# Substitutions in a minibinder against a MarR-type protein

The starting design was a helical minibinder of 94 residues, modelled with its second, third and fourth helices against the target, an HTH marR-type domain-containing protein.

Target sequence: MDDTRDDDLDVDALATAIETFNRYYIRIPTTAQLSFTTLSVLDTLAAAGKPMRLTDMVRTEQISQPGLTQLVGRLERDGLVERRPDPTDRRAVLVHLTEAGRRVGTSRRADRVEHLRPVVARLSAADRRALAAVLPVLERLAALGHAAD

Starting design: SEAAFKSFEEKLDKLAEGTGEEVKENVREAKEKAKNIHEKFKNAKSKKEKREYYHLMQKVMNTLTEVLAELPQAKKDQLSAIIDDLLAALKAEL

Backbone model:
Amino acid sequence: MDDTRDDDLDVDALATAIETFNRYYIRIPTTAQLSFTTLSVLDTLAAAGKPMRLTDMVRTEQISQPGLTQLVGRLERDGLVERRPDPTDRRAVLVHLTEAGRRVGTSRRADRVEHLRPVVARLSAADRRALAAVLPVLERLAALGHAAD
Amino acid sequence: SEAAFKSFEEKLDKLAEGTGEEVKENVREAKEKAKNIHEKFKNAKSKKEKREYYHLMQKVMNTLTEVLAELPQAKKDQLSAIIDDLLAALKAEL
Repeated sequence: MDDTRDDDLDVDALATAIETFNRYYIRIPTTAQLSFTTLSVLDTLAAAGKPMRLTDMVRTEQISQPGLTQLVGRLERDGLVERRPDPTDRRAVLVHLTEAGRRVGTSRRADRVEHLRPVVARLSAADRRALAAVLPVLERLAALGHAAD
Repeated sequence: SEAAFKSFEEKLDKLAEGTGEEVKENVREAKEKAKNIHEKFKNAKSKKEKREYYHLMQKVMNTLTEVLAELPQAKKDQLSAIIDDLLAALKAEL
């Protein structure tokens, strides 16, 4: 933020930079050996930040309801999710992410952080400081986006 | 986008040749989900709904990229190109 005279943010460039880095980031190998379908379900629940109805998950997972029910049952036996009755409709099922299920996401992040350390160490001190300053701004930007929903 | 999706499927099948059964199963699962999303994208009744299916396709492609992270670099580069071509074709219809 050194030159405020021409400080209009190029939002297209921001989006491009985020997408470019994300393509690298998601290719970082992790130690978790998860199937596509398992990872998809766990990421859906994590992104929701709250329990989801099984029937709503059919839409996001784009698989049959019997198939999703079978998968959720396996994940429940593995301790990664938990099915509970919906308090507003006892015939409906809510799928909750367990603490162990949440740890799948944090363990994947930890693996990627370890991979990133030597890459970040190759940046200049100035570049590392610039990134550090951006972190809370990205958090505020995400919060603003959610509030507009 | 019909032709782009067929090309995506064909290229993805070719990428999976010579890989192990776990990789092939992950590819099969991703293709099935992508096909369902693509059909709904084509039949979407509003721009908002079309954008929602586009974003759902992005999520599927991110998950596919992640489960295939152990592939050799050349195959991961091919995957990225295959995904980019599909997503660009869908984005052009928004």

All structures and outcomes here were computed, not measured, and real binding may differ.

Binder helices 2 and 3 gathered around the target's Phe36, with Ala30, Val60, Thr63 and Val67 among the residues touching it. Salt bridges flanked this hydrophobic patch, joining binder Lys33 to target Glu61 and binder Glu66 to target Arg108 and Arg112. On helix 4, the binder's Asp77 and Asp84 paired with target Arg27 and Arg23, respectively. Each candidate was compared with the baseline, meaning the best design up to that point.

## Candidate 1: N36E and E70N

With N36E in helix 2 and E70N in the loop after helix 3, the design was predicted to bind more tightly. Binder Asn36 had formed a hydrogen bond to the backbone of target Gln62, whereas Glu36 only grazed that residue. In the loop the exchange ran the other way: Glu70 had hardly reached target Pro29 and Thr30, but Asn70 hydrogen-bonded to the Thr30 backbone. Binder Asn26, Lys33 and Glu66 also gained contacts.

The new loop bond was a plausible source of the gain, although the pair could not be separated here. Both substitutions entered the baseline.

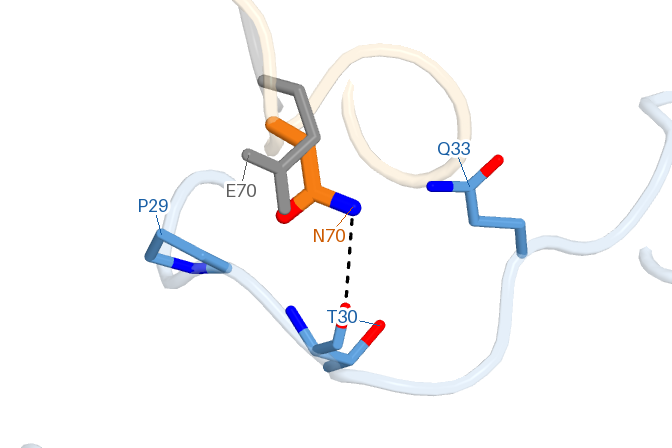
E70N beside target Pro29, Thr30 and Gln33, with the old side chain in gray, the new one in orange and target residues in blue. Only one of the repeated predictions is pictured each time, with dashes for its possible hydrogen bonds; only those that persist from model to model count as bonds in the text.

## Candidate 2: A69T

The loop substitution A69T gave a predicted loss and was dropped. Binder Ala69 had rested against target Arg27. Threonine kept that contact and added target Ile28, but the neighboring binder Asn70 lost its bond to the target backbone. The β-branched side chain may have shifted the loop, trading a well-aligned hydrogen bond for less useful packing.

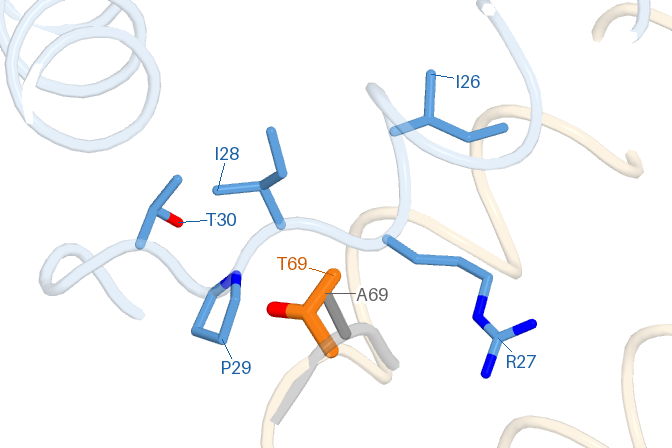
A69T and the target segment from Ile26 to Thr30.

## Candidate 3: N70Q

N70Q, in the same loop, ranked lower than the baseline. Where binder Asn70 had bonded to the backbone of target Thr30, Gln70 found no lasting partner. Glutamine carries the same amide on a chain one methylene longer, so the result suggested that the placement of this group mattered. Asn70 was retained.

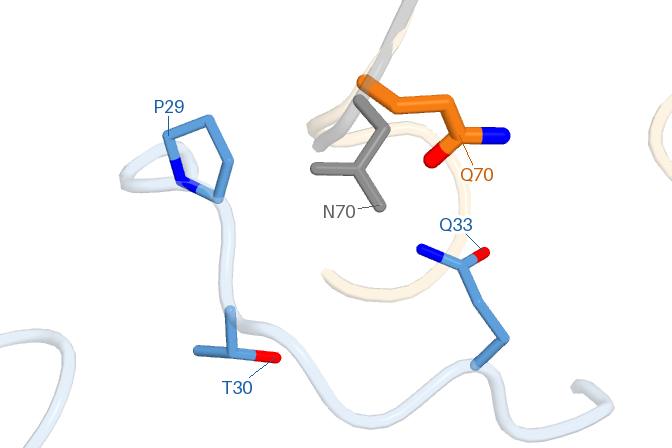
N70Q near target Pro29, Thr30 and Gln33.

## Candidate 4: E36Q

In helix 2, E36Q left predicted binding essentially unchanged. Glutamate and glutamine both made only marginal contact with target Gln62, and a salt bridge that appeared between binder Glu52 and target Arg59 brought no evident advantage. Charge seemed to matter little at this peripheral position, and the baseline kept Glu36.

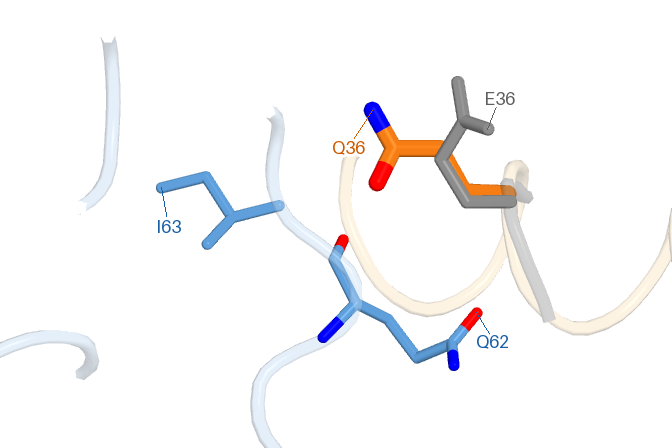
E36Q with target Gln62 and Ile63.

## Candidate 5: E22T and D77W

Combining E22T in helix 2 with D77W in helix 4 produced a large predicted loss. Binder Glu22 had lain against target Gln33, a contact that the shorter threonine did not maintain. Trp77 still touched target Arg27, but the salt bridge made by Asp77 was gone. An indole ring can lie favorably against arginine, yet it cannot balance the charge. Either change could have contributed, and neither was kept.

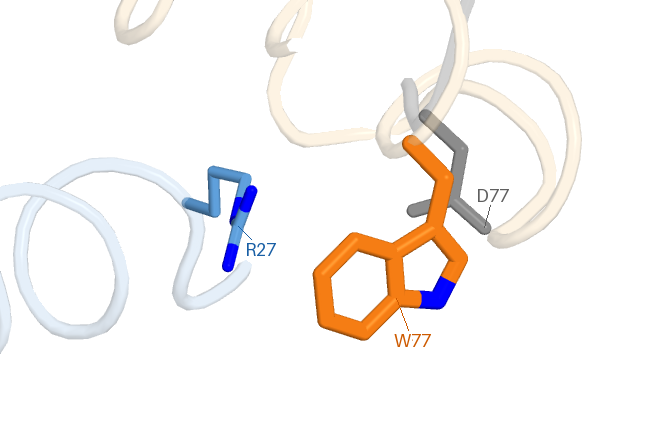
D77W beside target Arg27.

## Candidate 6: K76R

The helix 4 substitution K76R was predicted to destabilize the complex greatly. Binder Lys76 had donated a hydrogen bond to the backbone of target Arg27. Arg76 did the same, with its positive charge close to that of Arg27. The broader guanidinium group may have been harder to accommodate there, but lysine is also positive, and the contacts did not explain the size of the loss. Lys76 stayed.

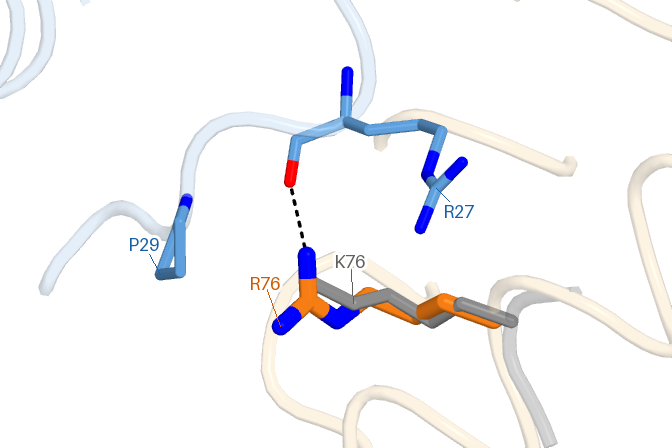
K76R with target Arg27 and Pro29.

## Candidate 7: Q73E

Q73E, also in helix 4, brought a predicted gain. Binder Gln73 had scarcely met target Arg27, whereas Glu73 formed a salt bridge with it. Because the two side chains are nearly the same size and shape, the added negative charge was the likely cause. It gave the target arginine another acidic partner alongside binder Asp77. Glu73 was carried forward.

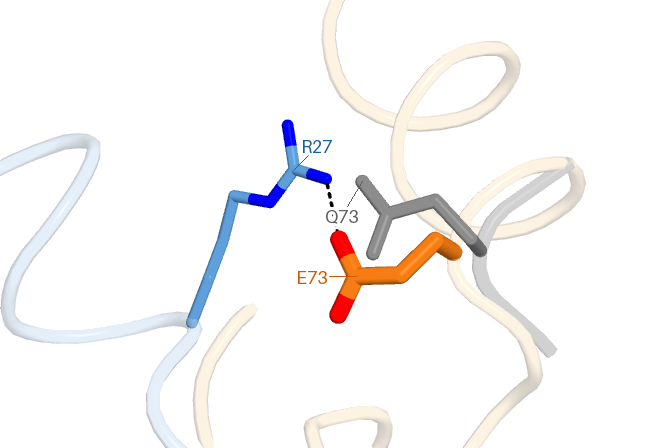
Q73E next to target Arg27.

## Candidate 8: T65F and N70E

A candidate carrying T65F in helix 3 and N70E in the loop was predicted to bind much more weakly. Binder Thr65 had touched both Ile26 and Arg27 of the target, but the larger Phe65 touched only Arg27. Glu70 leaned on target Pro29 without bonding to the Thr30 backbone, perhaps because a carboxylate, unlike an amide, has no hydrogen to donate.

Binder Glu66 also lost contact with target Ile26, and binder Glu29 exchanged packing for a hydrogen bond at target Thr37. The loss could not be assigned to one substitution, and both were discarded.

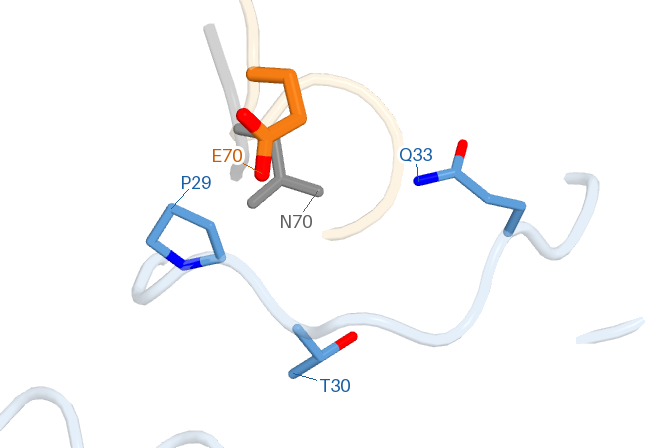
N70E near target Pro29, Thr30 and Gln33.

## Candidate 9: L64F

L64F in helix 3 was expected to hurt binding and was not adopted. Binder Leu64 had only brushed target Phe36, and Phe64 made fuller contact with it. However, binder Asn26 lost its own packing against Phe36, and binder Lys59 lost a hydrogen bond to target Thr44. Adding a ring to this well-occupied region may have displaced other parts of the interface.

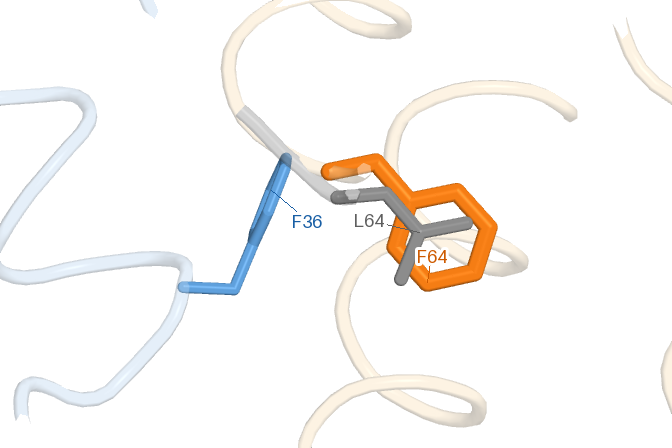
L64F beside target Phe36.

## Candidate 10: A30L and E66M

Together, A30L in helix 2 and E66M in helix 3 ranked far below the baseline. Binder Leu30 touched target Phe36, as alanine had. Met66 kept contact with target Ile26 but gave up Leu39 and the salt bridges to Arg108 and Arg112. The bond from binder Lys59 to target Thr44 also disappeared.

Removing the acidic partner of those arginines was a likely cost, though crowding by Leu30 could have shared responsibility. The baseline was unchanged.

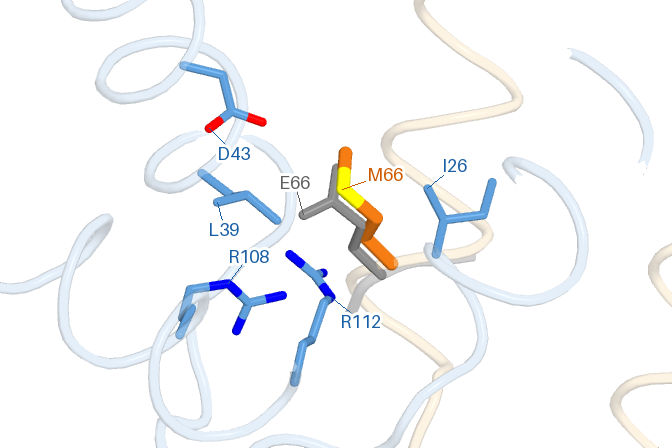
E66M among target Ile26, Leu39, Asp43, Arg108 and Arg112.

## Candidate 11: N26Y and K76Y

Introducing N26Y in helix 2 and K76Y in helix 4 led to a large predicted loss, and the pair was set aside. In the baseline, binder Asn26 lay against target Ser35 and Phe36 and bonded to the Phe36 backbone, while binder Lys76 bonded to the backbone of target Arg27. The candidate could not be placed reliably on the target, so the tyrosines' contacts were unknown. Bulky rings may have been unsuitable at one or both of these close approaches to the target's main chain.

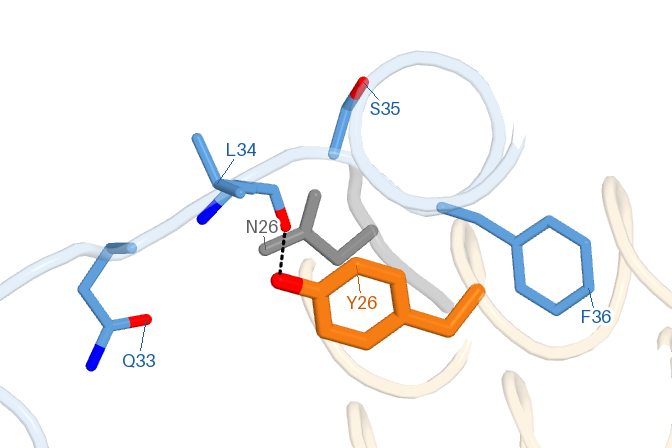
N26Y and the target segment from Gln33 to Phe36.

## Candidate 12: V60A

The helix 3 substitution V60A was predicted to stabilize the complex. Binder Val60 had pressed against target Phe36, which Ala60 hardly reached. In exchange, binder Leu64 settled against Phe36, and binder Glu29 gained hydrogen bonds to target Thr37 and the Phe36 backbone. Binder Lys33 lost its bond to the backbone of target Glu61.

The smaller side chain probably let the surrounding residues fit more closely, so that one residue's lost contact benefited the interface as a whole. Ala60 joined the baseline.

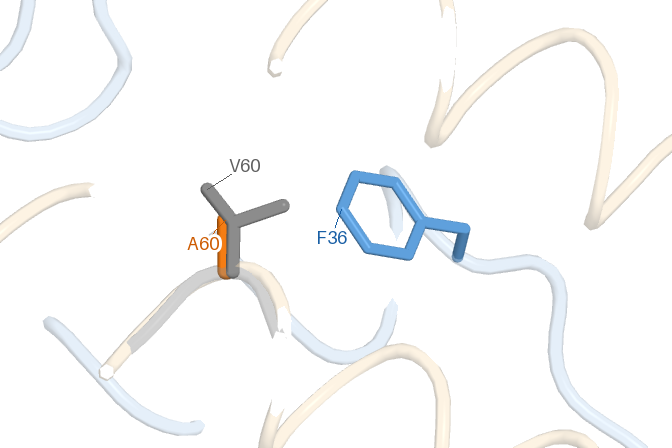
V60A beside target Phe36.

## Candidate 13: E22Y and A30M

With E22Y and A30M, both in helix 2, the design was predicted to bind more weakly. Binder Tyr22 preserved the contact that glutamate had made with target Gln33, and it added packing and a backbone hydrogen bond at target Leu34. Met30, like Ala30, touched target Phe36. These contacts did not account for the loss, although extra bulk beside Phe36 was one possibility. Neither substitution was retained.

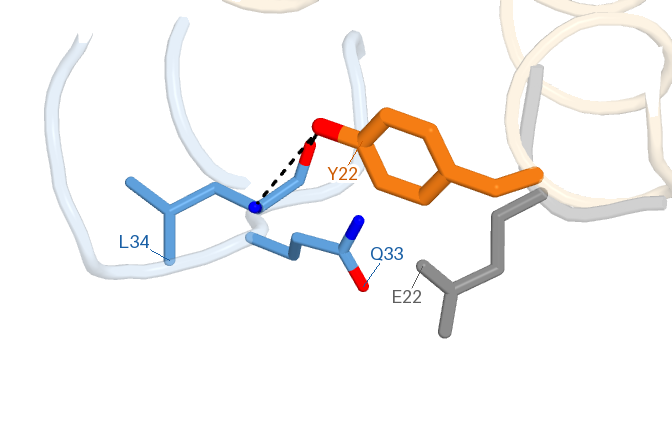
E22Y with target Gln33 and Leu34.

## Candidate 14: K33R and T65R

K33R in helix 2, paired with T65R in helix 3, was expected to hurt binding severely. Binder Arg33 kept the lysine's interactions with target Phe36, Ser40 and Glu61, while also reaching Ile63 and the Glu61 backbone. Binder Arg65 still touched target Ile26, but it lost the threonine's contact with Arg27 and placed a positive charge near target Arg23. Binder Ser80 lost its hydrogen bond to Arg27 as well.

Repulsion at position 65 was the more apparent explanation, but neither change was tested alone. Both were rejected.

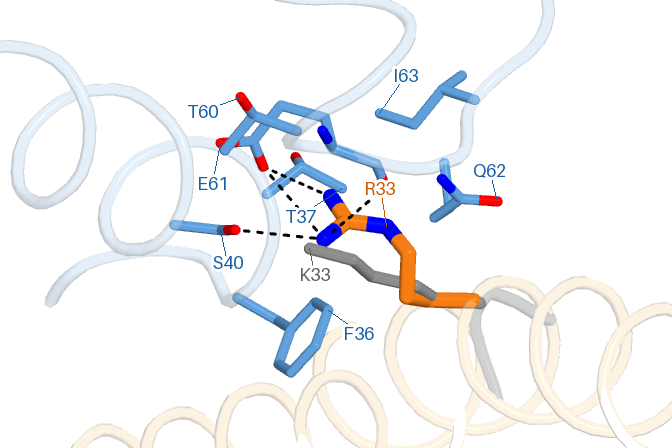
K33R among target residues including Phe36, Ser40, Glu61 and Ile63.

## Candidate 15: K59N and E66R

The helix 3 pair K59N and E66R ranked much lower and was not carried forward. Binder Asn59 did not keep the lysine's hydrogen bond to target Thr44. Arg66 still touched target Ile26 and Leu39, formed a salt bridge with target Asp43 and made a backbone hydrogen bond with target Arg108. However, it now presented a like charge to Arg108 and Arg112, the former partners of Glu66.

Contacts also shifted or disappeared at binder Glu29, Leu56 and Val67. Pairing with the aspartate may have been poor compensation for opposing the arginines, though K59N could also have contributed.

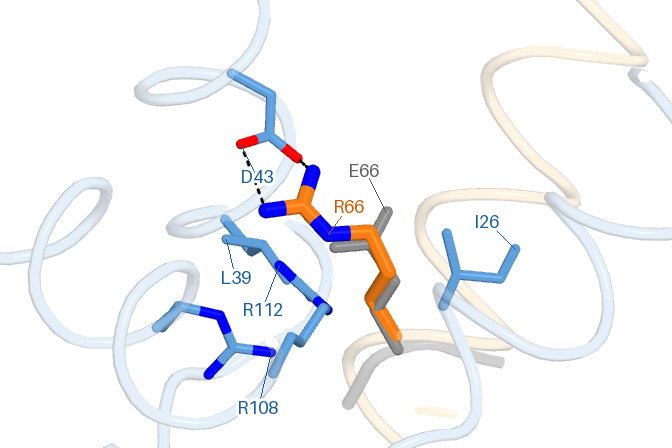
E66R among target Ile26, Leu39, Asp43, Arg108 and Arg112.

## Candidate 16: D77Q

D77Q in helix 4 resulted in a predicted loss. The salt bridge from binder Asp77 to target Arg27 gave way to a glancing contact, and binder Ser80 lost its hydrogen bond to the same arginine. This single substitution supported the inference that an acid suited position 77, in line with the earlier candidate containing D77W. Asp77 remained.

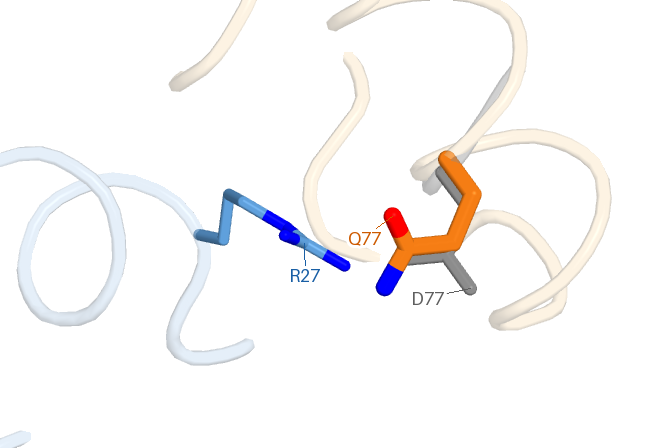
D77Q beside target Arg27.

## The final design: N36E, V60A, E70N and Q73E

Candidate 12 was the best design overall. It ranked far higher than the starting design, and its interface was predicted with confidence.

Final sequence: SEAAFKSFEEKLDKLAEGTGEEVKENVREAKEKAKEIHEKFKNAKSKKEKREYYHLMQKAMNTLTEVLANLPEAKKDQLSAIIDDLLAALKAEL

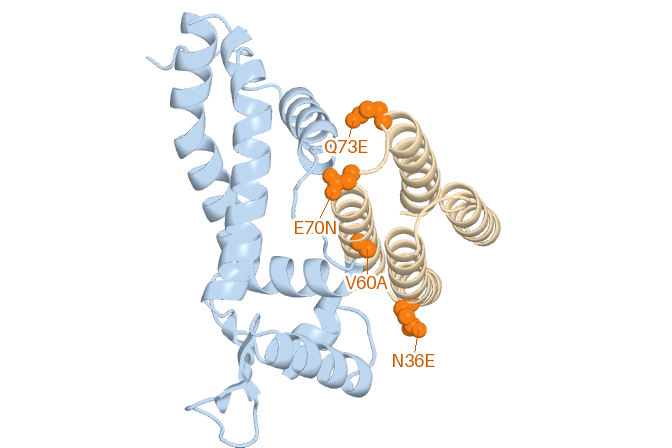
The whole final complex, with the target in pale blue, the binder in pale orange and the side chains that differ from the start as orange spheres.

## What this target wants from a binder

Around target Phe36 and Leu39, the predictions favored small or aliphatic binder side chains: alanine at 30 and 60, together with Thr63, Leu64 and Val67. Reducing position 60 was expected to help, whereas every candidate that enlarged position 30 or 64 ranked lower, although position 30 was never changed alone.

Opposite the target's arginines, the predictions favored acids. Binder Glu66 paired with target Arg108 and Arg112, binder Glu73 and Asp77 with Arg27, and binder Asp84, which was never varied, with Arg23. The binder's Lys76 was an exception, bonding to the Arg27 backbone at a position where arginine fared much worse. The preferred design also used the short amides of Asn26 and Asn70 to reach the target backbone, and Lys33 and Lys59 to engage target Glu61 and Thr44.

The predictions argued against adding bulk beside target Phe36, removing acids or adding arginines near the target's positive charges, and disturbing the binder loop at Ala69 and Asn70. A new contact at the substituted position often came with a lower rank when established interactions were lost elsewhere.